# A nanobody against teleost interleukin-8

The target is interleukin-8 from teleost fish: MCLKLESRVIPQNSLRSVEIFPKGSHCKNTEVIAGLVSGEKICLNPQTMWVKKLIRFIEKKEKMIRKA

The starting nanobody, numbered sequentially rather than by an antibody scheme: QVQLVETGGGLVQPGGSLKLSCAASGSSVSFYNMGWYRQAPGKQRELVATMDVFGGIYSEDSVKGRFTISRDNAKNTVYLQMNSLKPEDTAVYYCNAIDFYPKYRNYWGQGTQVTVSS

Predicted structure:
Amino acid sequence: MCLKLESRVIPQNSLRSVEIFPKGSHCKNTEVIAGLVSGEKICLNPQTMWVKKLIRFIEKKEKMIRKA
Amino acid sequence: QVQLVETGGGLVQPGGSLKLSCAASGSSVSFYNMGWYRQAPGKQRELVATMDVFGGIYSEDSVKGRFTISRDNAKNTVYLQMNSLKPEDTAVYYCNAIDFYPKYRNYWGQGTQVTVSS
Repeated sequence: MCLKLESRVIPQNSLRSVEIFPKGSHCKNTEVIAGLVSGEKICLNPQTMWVKKLIRFIEKKEKMIRKA
Repeated sequence: QVQLVETGGGLVQPGGSLKLSCAASGSSVSFYNMGWYRQAPGKQRELVATMDVFGGIYSEDSVKGRFTISRDNAKNTVYLQMNSLKPEDTAVYYCNAIDFYPKYRNYWGQGTQVTVSS
């Protein structure tokens, strides 16, 4: 459950992980959690364009992994 | 997993230019944060330039305006164009690919030597 959202673009060289928790019956909004190389975890704002691009990139990569 | 092979290093005079190539195999370069690092003798490996999965470019201040990172997805190759080379640019240059999804993975090439000397 994300209490605060980061709307600013996170440099990709700061990213260690990205987890997407889709909207569902227990969560009214999609949650996107970035783990930083610093060890910090932050919630990204899924309404920002760069996060939407990030989600699309991950979906494309999952599709390619599945084809393999 | 991706395998990276750097080429294009060599001996060049100050003020000269070189273009390094990082040929990738096993996976597309477009899925990785691609980067160039360098390590001079007796020094720590340092970041030179990166290109993120959206094509966003970062370069260290010491090389900004002189070095340009680029990517050719059709050739699955990342480049580093190095202009106005200085003796302090002498180092082994390494290609790096960082995968942050689904698992964090960090891949390195073997490196290519660049020597800038009169």

All structures and binding changes described here are computational predictions, and none has been measured.

## CDR3 and CDR1 at target K61 and Q12

Trial 1 makes the edit D99E in the binder's CDR3, where the aspartate forms a salt bridge with target K61. The edit is computed to be favorable. E99 keeps the salt bridge, and binder F31 gains a contact with target K60. Glutamate carries the same charge on a longer side chain, so it may meet the lysine with less strain. This variant becomes the template, the best design so far, on which the next edits are made.

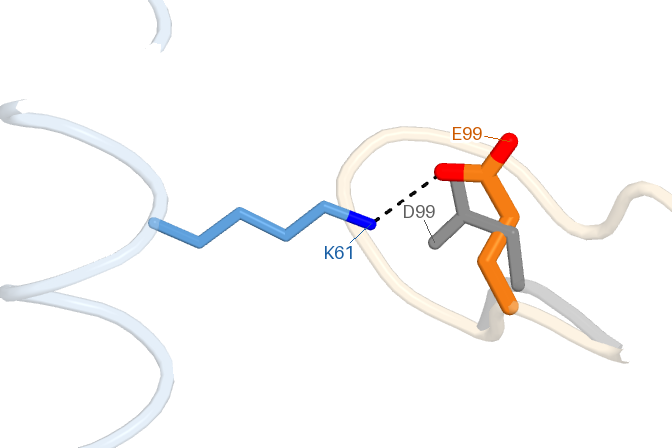
D99E is shown with target K61, with the old side chain in gray, the new one in orange and the target in blue, as in all the close-ups. In every panel, a dashed line is a polar contact in that particular model; only those that persist from model to model count as bonds in the text.

Trial 2 tries N33D in CDR1. The asparagine rests against target Q12 and hydrogen-bonds to its backbone. The modelled interface deteriorates sharply, and N33 stays. D33 only grazes target Q12 and N13. Binder V53 loses its backbone hydrogen bond to Q12 and binder F31 leaves target K60, although binder F54 gains a contact with target F57. An asparagine amide can donate a hydrogen bond to a backbone carbonyl, whereas a charged aspartate cannot, which probably explains why so similar a shape fares so differently.

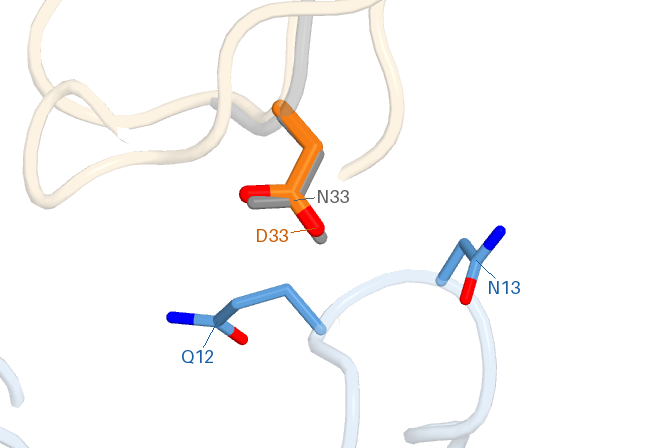
N33D is shown with target Q12 and N13.

In trial 3 the edit is Y101W in CDR3. The tyrosine lies against target I58 and E62, hydrogen-bonds to E62, and reaches K61 through a backbone hydrogen bond. The change is predicted to be harmless but brings no gain, so the template keeps Y101. Tryptophan preserves the backbone bond and covers target I58, K61 and E62, while the hydrogen bond to E62 and binder F31's contact with K60 disappear. A broad aromatic surface seems able to stand in for the tyrosine and its hydroxyl.

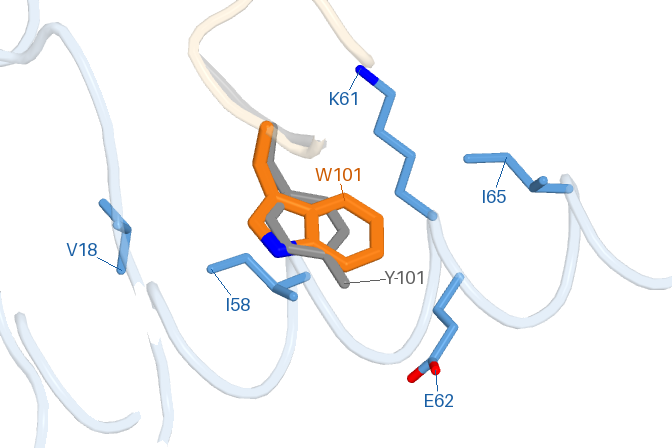
Y101W is shown with target V18, I58, K61, E62 and I65.

Trial 4 returns to the binder's salt bridge with target K61 through E99P. This is computed to be strongly unfavorable and is dropped. The prediction no longer places the binder reliably, so there are no new contacts to read. Proline removes the charge and also constrains the backbone, which could distort CDR3 just ahead of its aromatic residues.

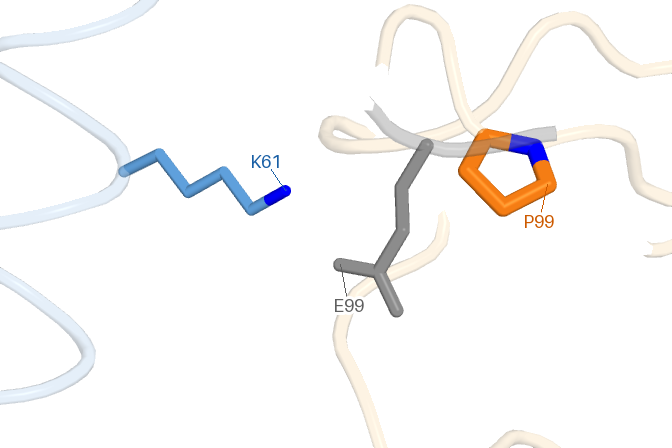
E99P is shown with target K61.

## The hydrophobic patch and its borders

Trial 5 combines F100G and Y104I in CDR3. Binder F100 sits in a hydrophobic patch formed by target L15, V18, L54 and F57, and binder Y104 leans on target R16. The pair comes out far behind in the prediction and is discarded. No dependable binding position emerges. Glycine would leave the patch uncovered and make the loop more flexible, a plausible cause, but its effect cannot be separated from that of Y104I.

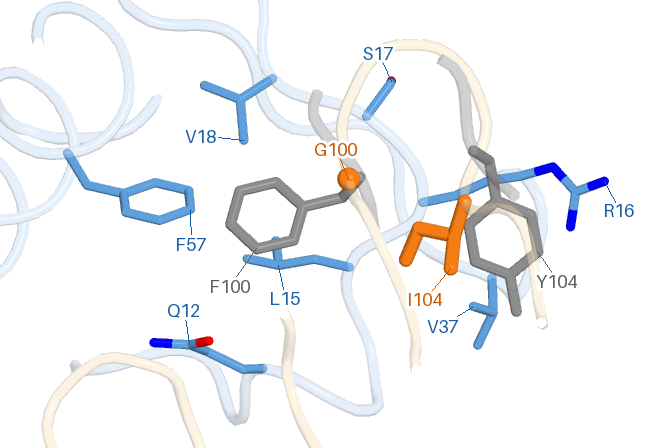
F100G and Y104I, laid onto the earlier design's pose, are shown with target Q12, L15, R16, S17, V18, V37 and F57.

Trial 6 pairs S30H in CDR1 with D52T in CDR2. The serine only brushes target F57, while the aspartate lies against target Q12. Together the edits are expected to hurt badly, and neither is kept. The arrangement of the complex becomes uncertain. Threonine might fit poorly beside Q12, or histidine might crowd the edge of the interface, and this trial cannot tell which.

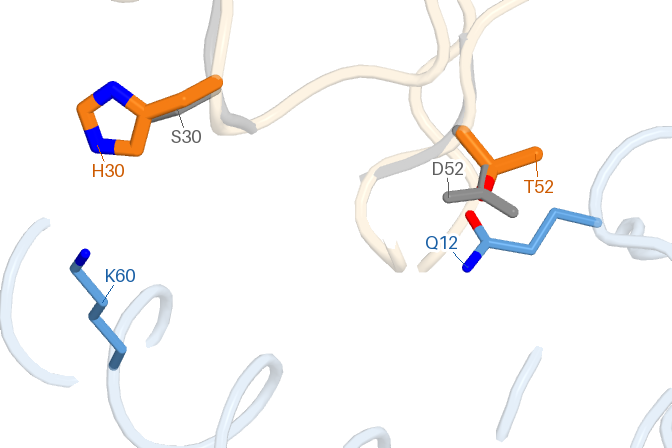
D52T and S30H, laid onto the earlier design's pose, are shown with target Q12 and K60.

Trial 7 brings together F54L in CDR2 and R105E in CDR3. Binder F54 contacts target K53 and L54, and binder R105 has no consistent partner on the target. The modelled interface is about as good as before, and the template stays as it is. The new leucine touches target Q12 and K53, while E105 still has no stable contact. Binder F31 loses its contact with K60, and binder V53 its backbone bond to Q12. Unless the edits offset each other, a smaller hydrophobic residue appears sufficient at binder position 54.

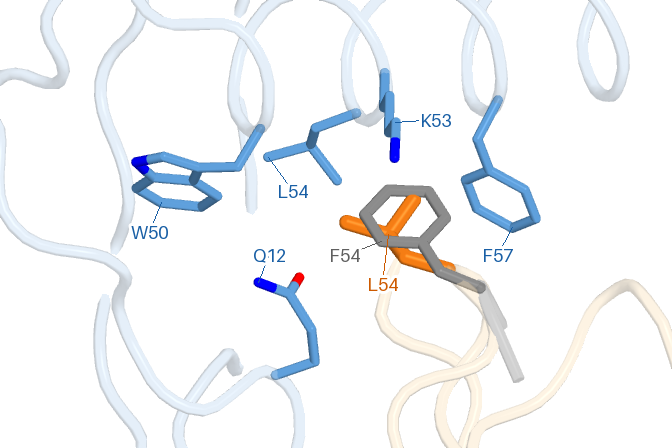
F54L is shown with target Q12, W50, K53, L54 and F57.

Trial 8 makes the single edit F100H, changing the binder ring that covers target L15, V18, L54 and F57. It is predicted to be very harmful and is not adopted. H100 still touches L15, and it forms hydrogen bonds with target Q12 and the backbones of L15 and R16, as well as a backbone-to-backbone bond with V18. Binder N33 also gains a hydrogen bond to Q12. However, position 100 no longer packs against V18, L54 or F57, binder F31 leaves target F57 and K60, and binder D52 leaves Q12. The likely lesson is that extra hydrogen bonds, which must compete with water, do not repay the loss of buried hydrophobic surface here.

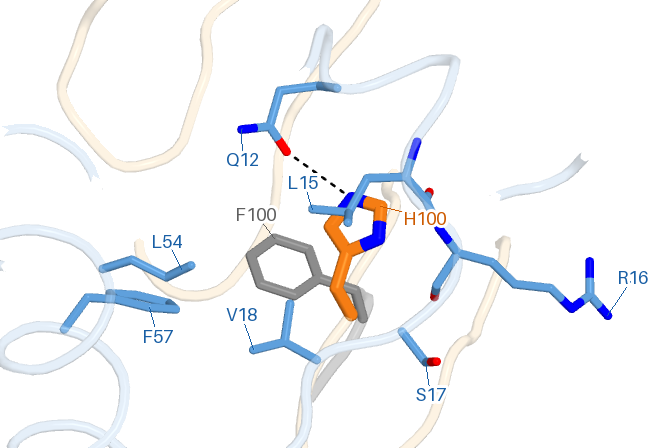
F100H is shown with target Q12, L15, R16, S17, V18, L54 and F57.

## CDR1 and CDR2 along the target's helices

Trial 9 applies N33S and D52L. Both original binder residues touch target Q12, and N33 also hydrogen-bonds to its backbone. The combination is computed to be highly unfavorable, so it is set aside. The binder's placement is too uncertain to give contacts. Serine may be too short to make the asparagine's bond, and leucine offers no polar group to this polar stretch, so either could be responsible.

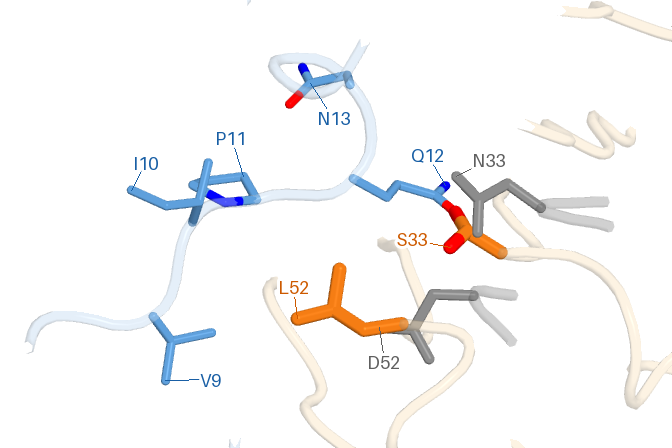
D52L and N33S are shown with target V9, I10, P11, Q12 and N13.

Trial 10 joins F31W in CDR1 to F54L in CDR2. Binder F31 lies across target F57, K60, K61 and M64, and binder F54 meets target K53 and L54. This time the modelled interface improves, and both edits enter the template. Each new side chain keeps its predecessor's partners, though binder V53 loses its backbone bond to target Q12. The larger tryptophan ring may cover the helix face more fully, including the hydrocarbon parts of the lysines. The neutral result with F54L in trial 7 points toward F31W, but neither edit is tested alone, so the gain belongs to the pair.

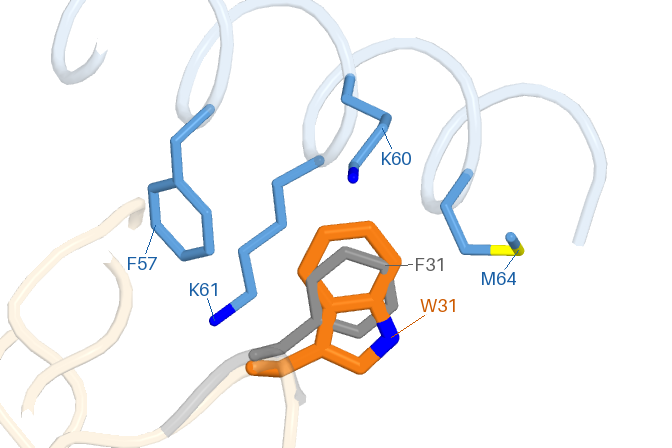
F31W is shown with target F57, K60, K61 and M64.

## CDR3 from target R16 to E62

Trial 11 introduces E99S and Y104Q. Binder E99 makes the salt bridge to target K61, and in the current template binder Y104 touches target V37 as well as R16. The variant comes out behind in the prediction and is not carried forward. S99 offers K61 a hydrogen bond in place of the salt bridge, and Q104 keeps R16 but loses V37. Binder F100 also gives up a contact with R16 that it has in this template. Both the missing charge and the missing ring could contribute.

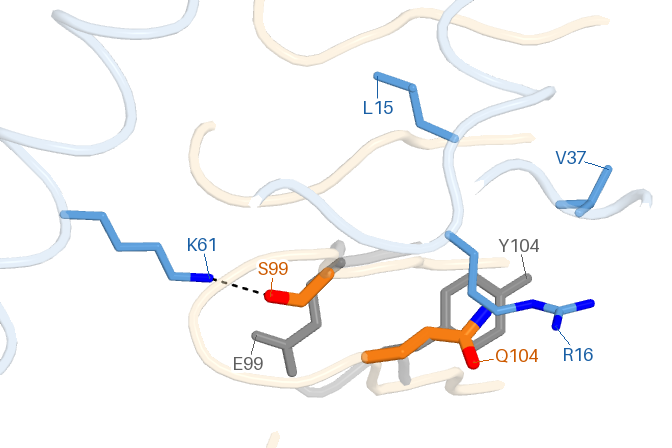
Y104Q and E99S are shown with target L15, R16, V37 and K61.

Trial 12 tests Y101N, at the binder tyrosine that packs against target I58 and E62 and hydrogen-bonds with E62 and K61. The edit is expected to hurt severely, and Y101 remains. Asparagine retains only the backbone bond to K61, and neighboring binder F100 loses its contact with target F57. Since tryptophan is tolerated here without the bond to E62, the important feature is probably a large ring, which covers I58 and may help seat F100.

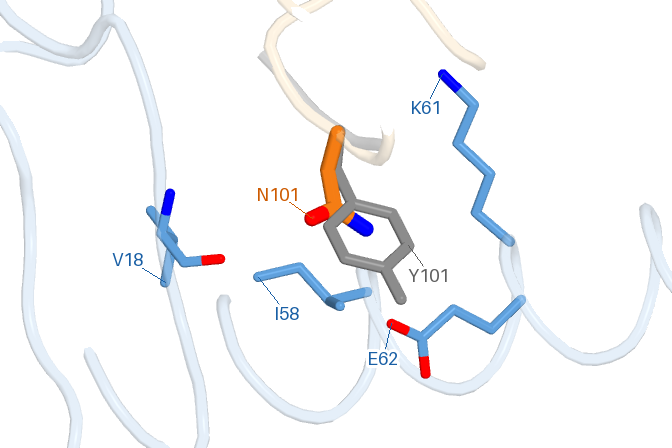
Y101N is shown with target V18, I58, K61 and E62.

Trial 13 changes only the binder tyrosine that touches target R16 and V37, with Y104D. The result is computed to be unfavorable, and the edit is dropped. D104 still touches R16, as binder I98 now does, but it forms no salt bridge and loses V37. An opposite charge near an arginine is no guarantee of a useful pairing. The tyrosine's flat surface and longer reach seem to serve better, consistent with trial 11.

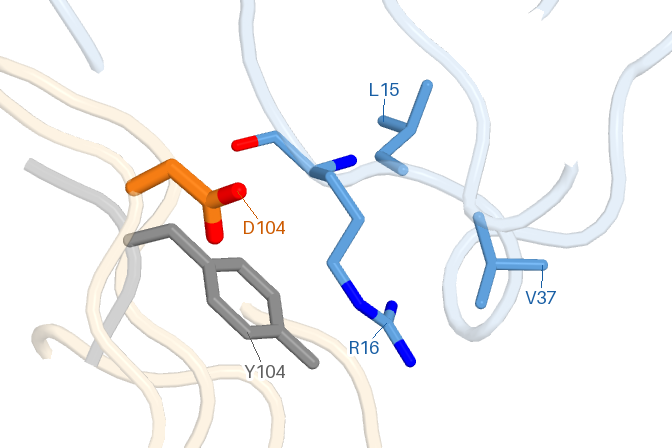
Y104D is shown with target L15, R16 and V37.

## The residues around target F57

Trial 14 makes the edit S30N in CDR1, where the serine has only a glancing contact with target F57. Predicted binding is essentially unchanged, and the template keeps S30. The asparagine is just as marginal a neighbor of F57, which suggests that either small polar residue can sit at this rim without contributing much.

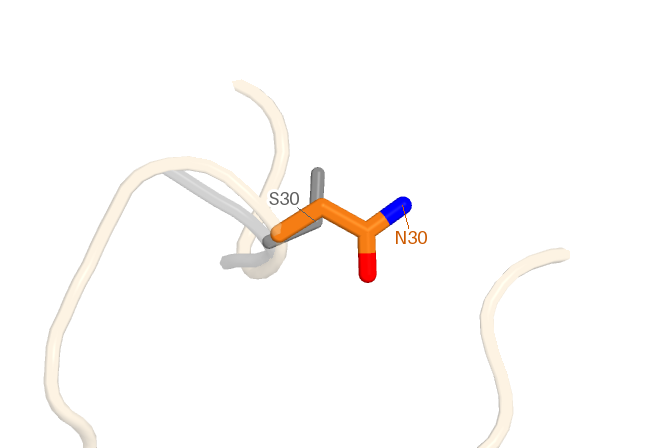
S30N is shown with no target residue close enough to be drawn.

Trial 15 combines W31F with F100R. Binder W31 covers target F57, K60, K61 and M64, while binder F100 contacts target L15, R16, V18, L54 and F57. The modelled interface deteriorates greatly, and both edits are discarded. The prediction does not settle on a trustworthy complex. Earlier templates bind in the model with F31, so the arginine is the likelier cause, since it would bring a positive charge into a hydrophobic patch beside target R16.

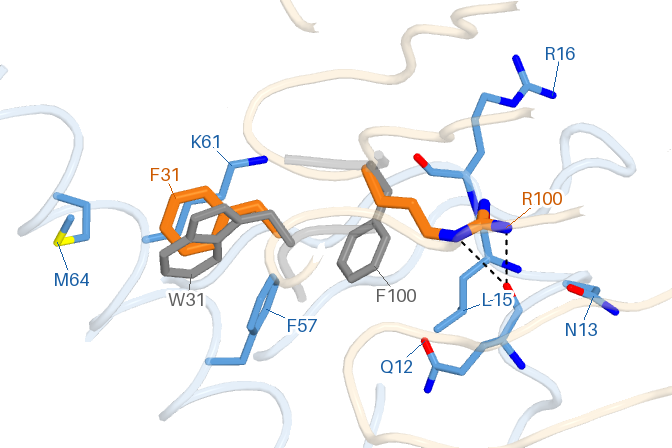
F100R and W31F are shown with target Q12, N13, L15, R16, F57, K61 and M64.

Trial 16 makes W31A and F100L, at the same binder rings that share target F57. The pair is predicted to be very harmful and is left out of the template. Again the binder cannot be positioned with confidence. Alanine removes most of the surface that covers the helix, and leucine, though hydrophobic, may not fill the space as phenylalanine does. With both changed at once, it remains open whether leucine alone would be tolerated.

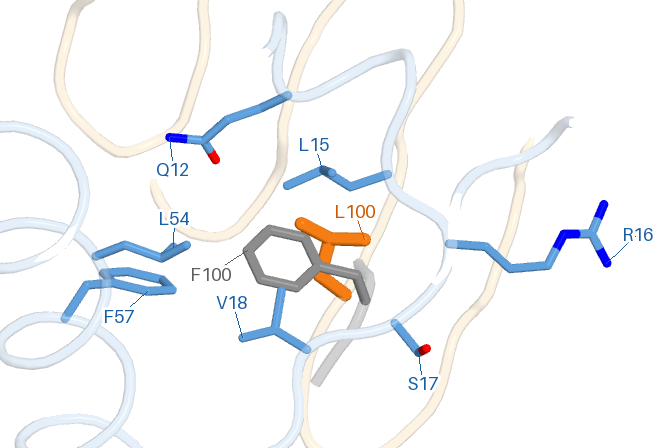
F100L is shown with target Q12, L15, R16, S17, V18, L54 and F57.

## CDR2 at target P11 to N13

Trial 17 makes the edit D52E, where the binder's aspartate rests against target Q12 without a hydrogen bond. It comes out far ahead in the prediction and becomes the template. E52 lies along target P11, Q12 and N13, and hydrogen-bonds to the backbones of Q12 and N13 and to the N13 side chain. Binder V53 gains a contact with Q12, and binder L54 a backbone hydrogen bond to it. The extra methylene probably brings the carboxylate within reach of the backbone NH groups at the start of this short helix, a favorable place for a negative charge. The threonine and leucine tried here in paired edits could not play that role.

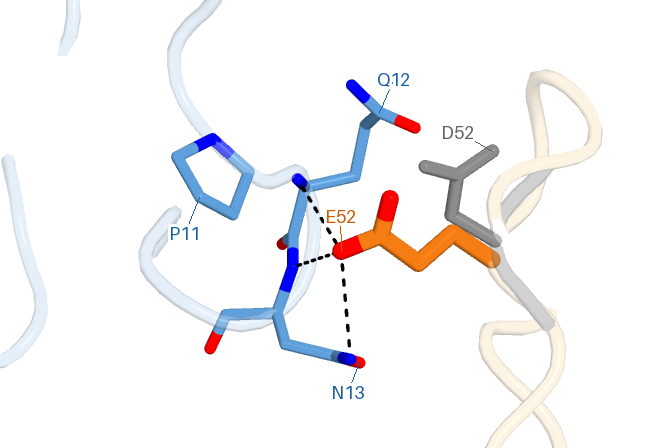
D52E is shown with target P11, Q12 and N13.

## What this target wants from a binder

The best design carries F31W, D52E, F54L and D99E. It is predicted to bind far better than the starting nanobody, with a confidently modelled interface.

Its sequence is: QVQLVETGGGLVQPGGSLKLSCAASGSSVSWYNMGWYRQAPGKQRELVATMEVLGGIYSEDSVKGRFTISRDNAKNTVYLQMNSLKPEDTAVYYCNAIEFYPKYRNYWGQGTQVTVSS

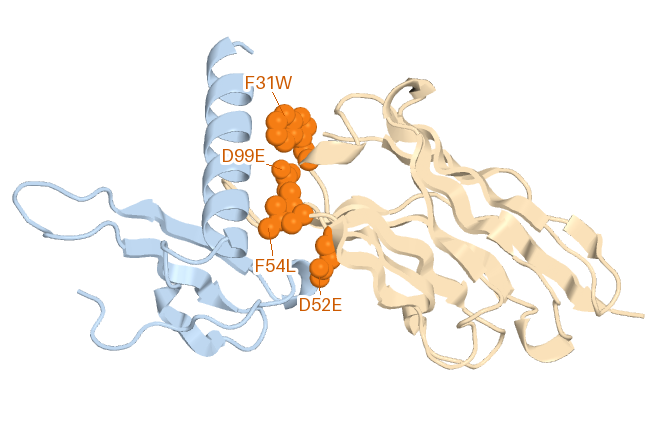
The whole final complex is shown with the target in pale blue, the binder in pale orange and the side chains that differ from the start as orange spheres.

The predictions favor aromatic cover for the target's hydrophobic surface. Binder F100 occupies the patch of target L15, V18, L54 and F57, and every variant that replaces it falls far behind. Binder position 101 needs a large ring, tyrosine or tryptophan, against target I58 and E62, while neighboring P102 touches target I65. Tryptophan at binder position 31, favored together with leucine at 54, covers the helix from target F57 to M64. Tyrosine at binder position 104 spans target R16 and V37.

The polar sites appear to reward reach and the right hydrogen-bonding groups. Glutamate is preferred to aspartate both at binder position 52, against target P11 to N13, and at 99, opposite target K61. Binder position 33 favors asparagine for the backbone of target Q12, and binder T50 adds a hydrogen bond to target N13. Binder positions 30, 54 and 105 seem more forgiving, within the few edits tried.

The predictions argue against a polar, charged or tiny side chain at binder position 100, small polar replacements for the rings at 101 and 104, aspartate at 33 and proline at 99. They favor adding hydrogen bonds where the hydrophobic packing stays intact.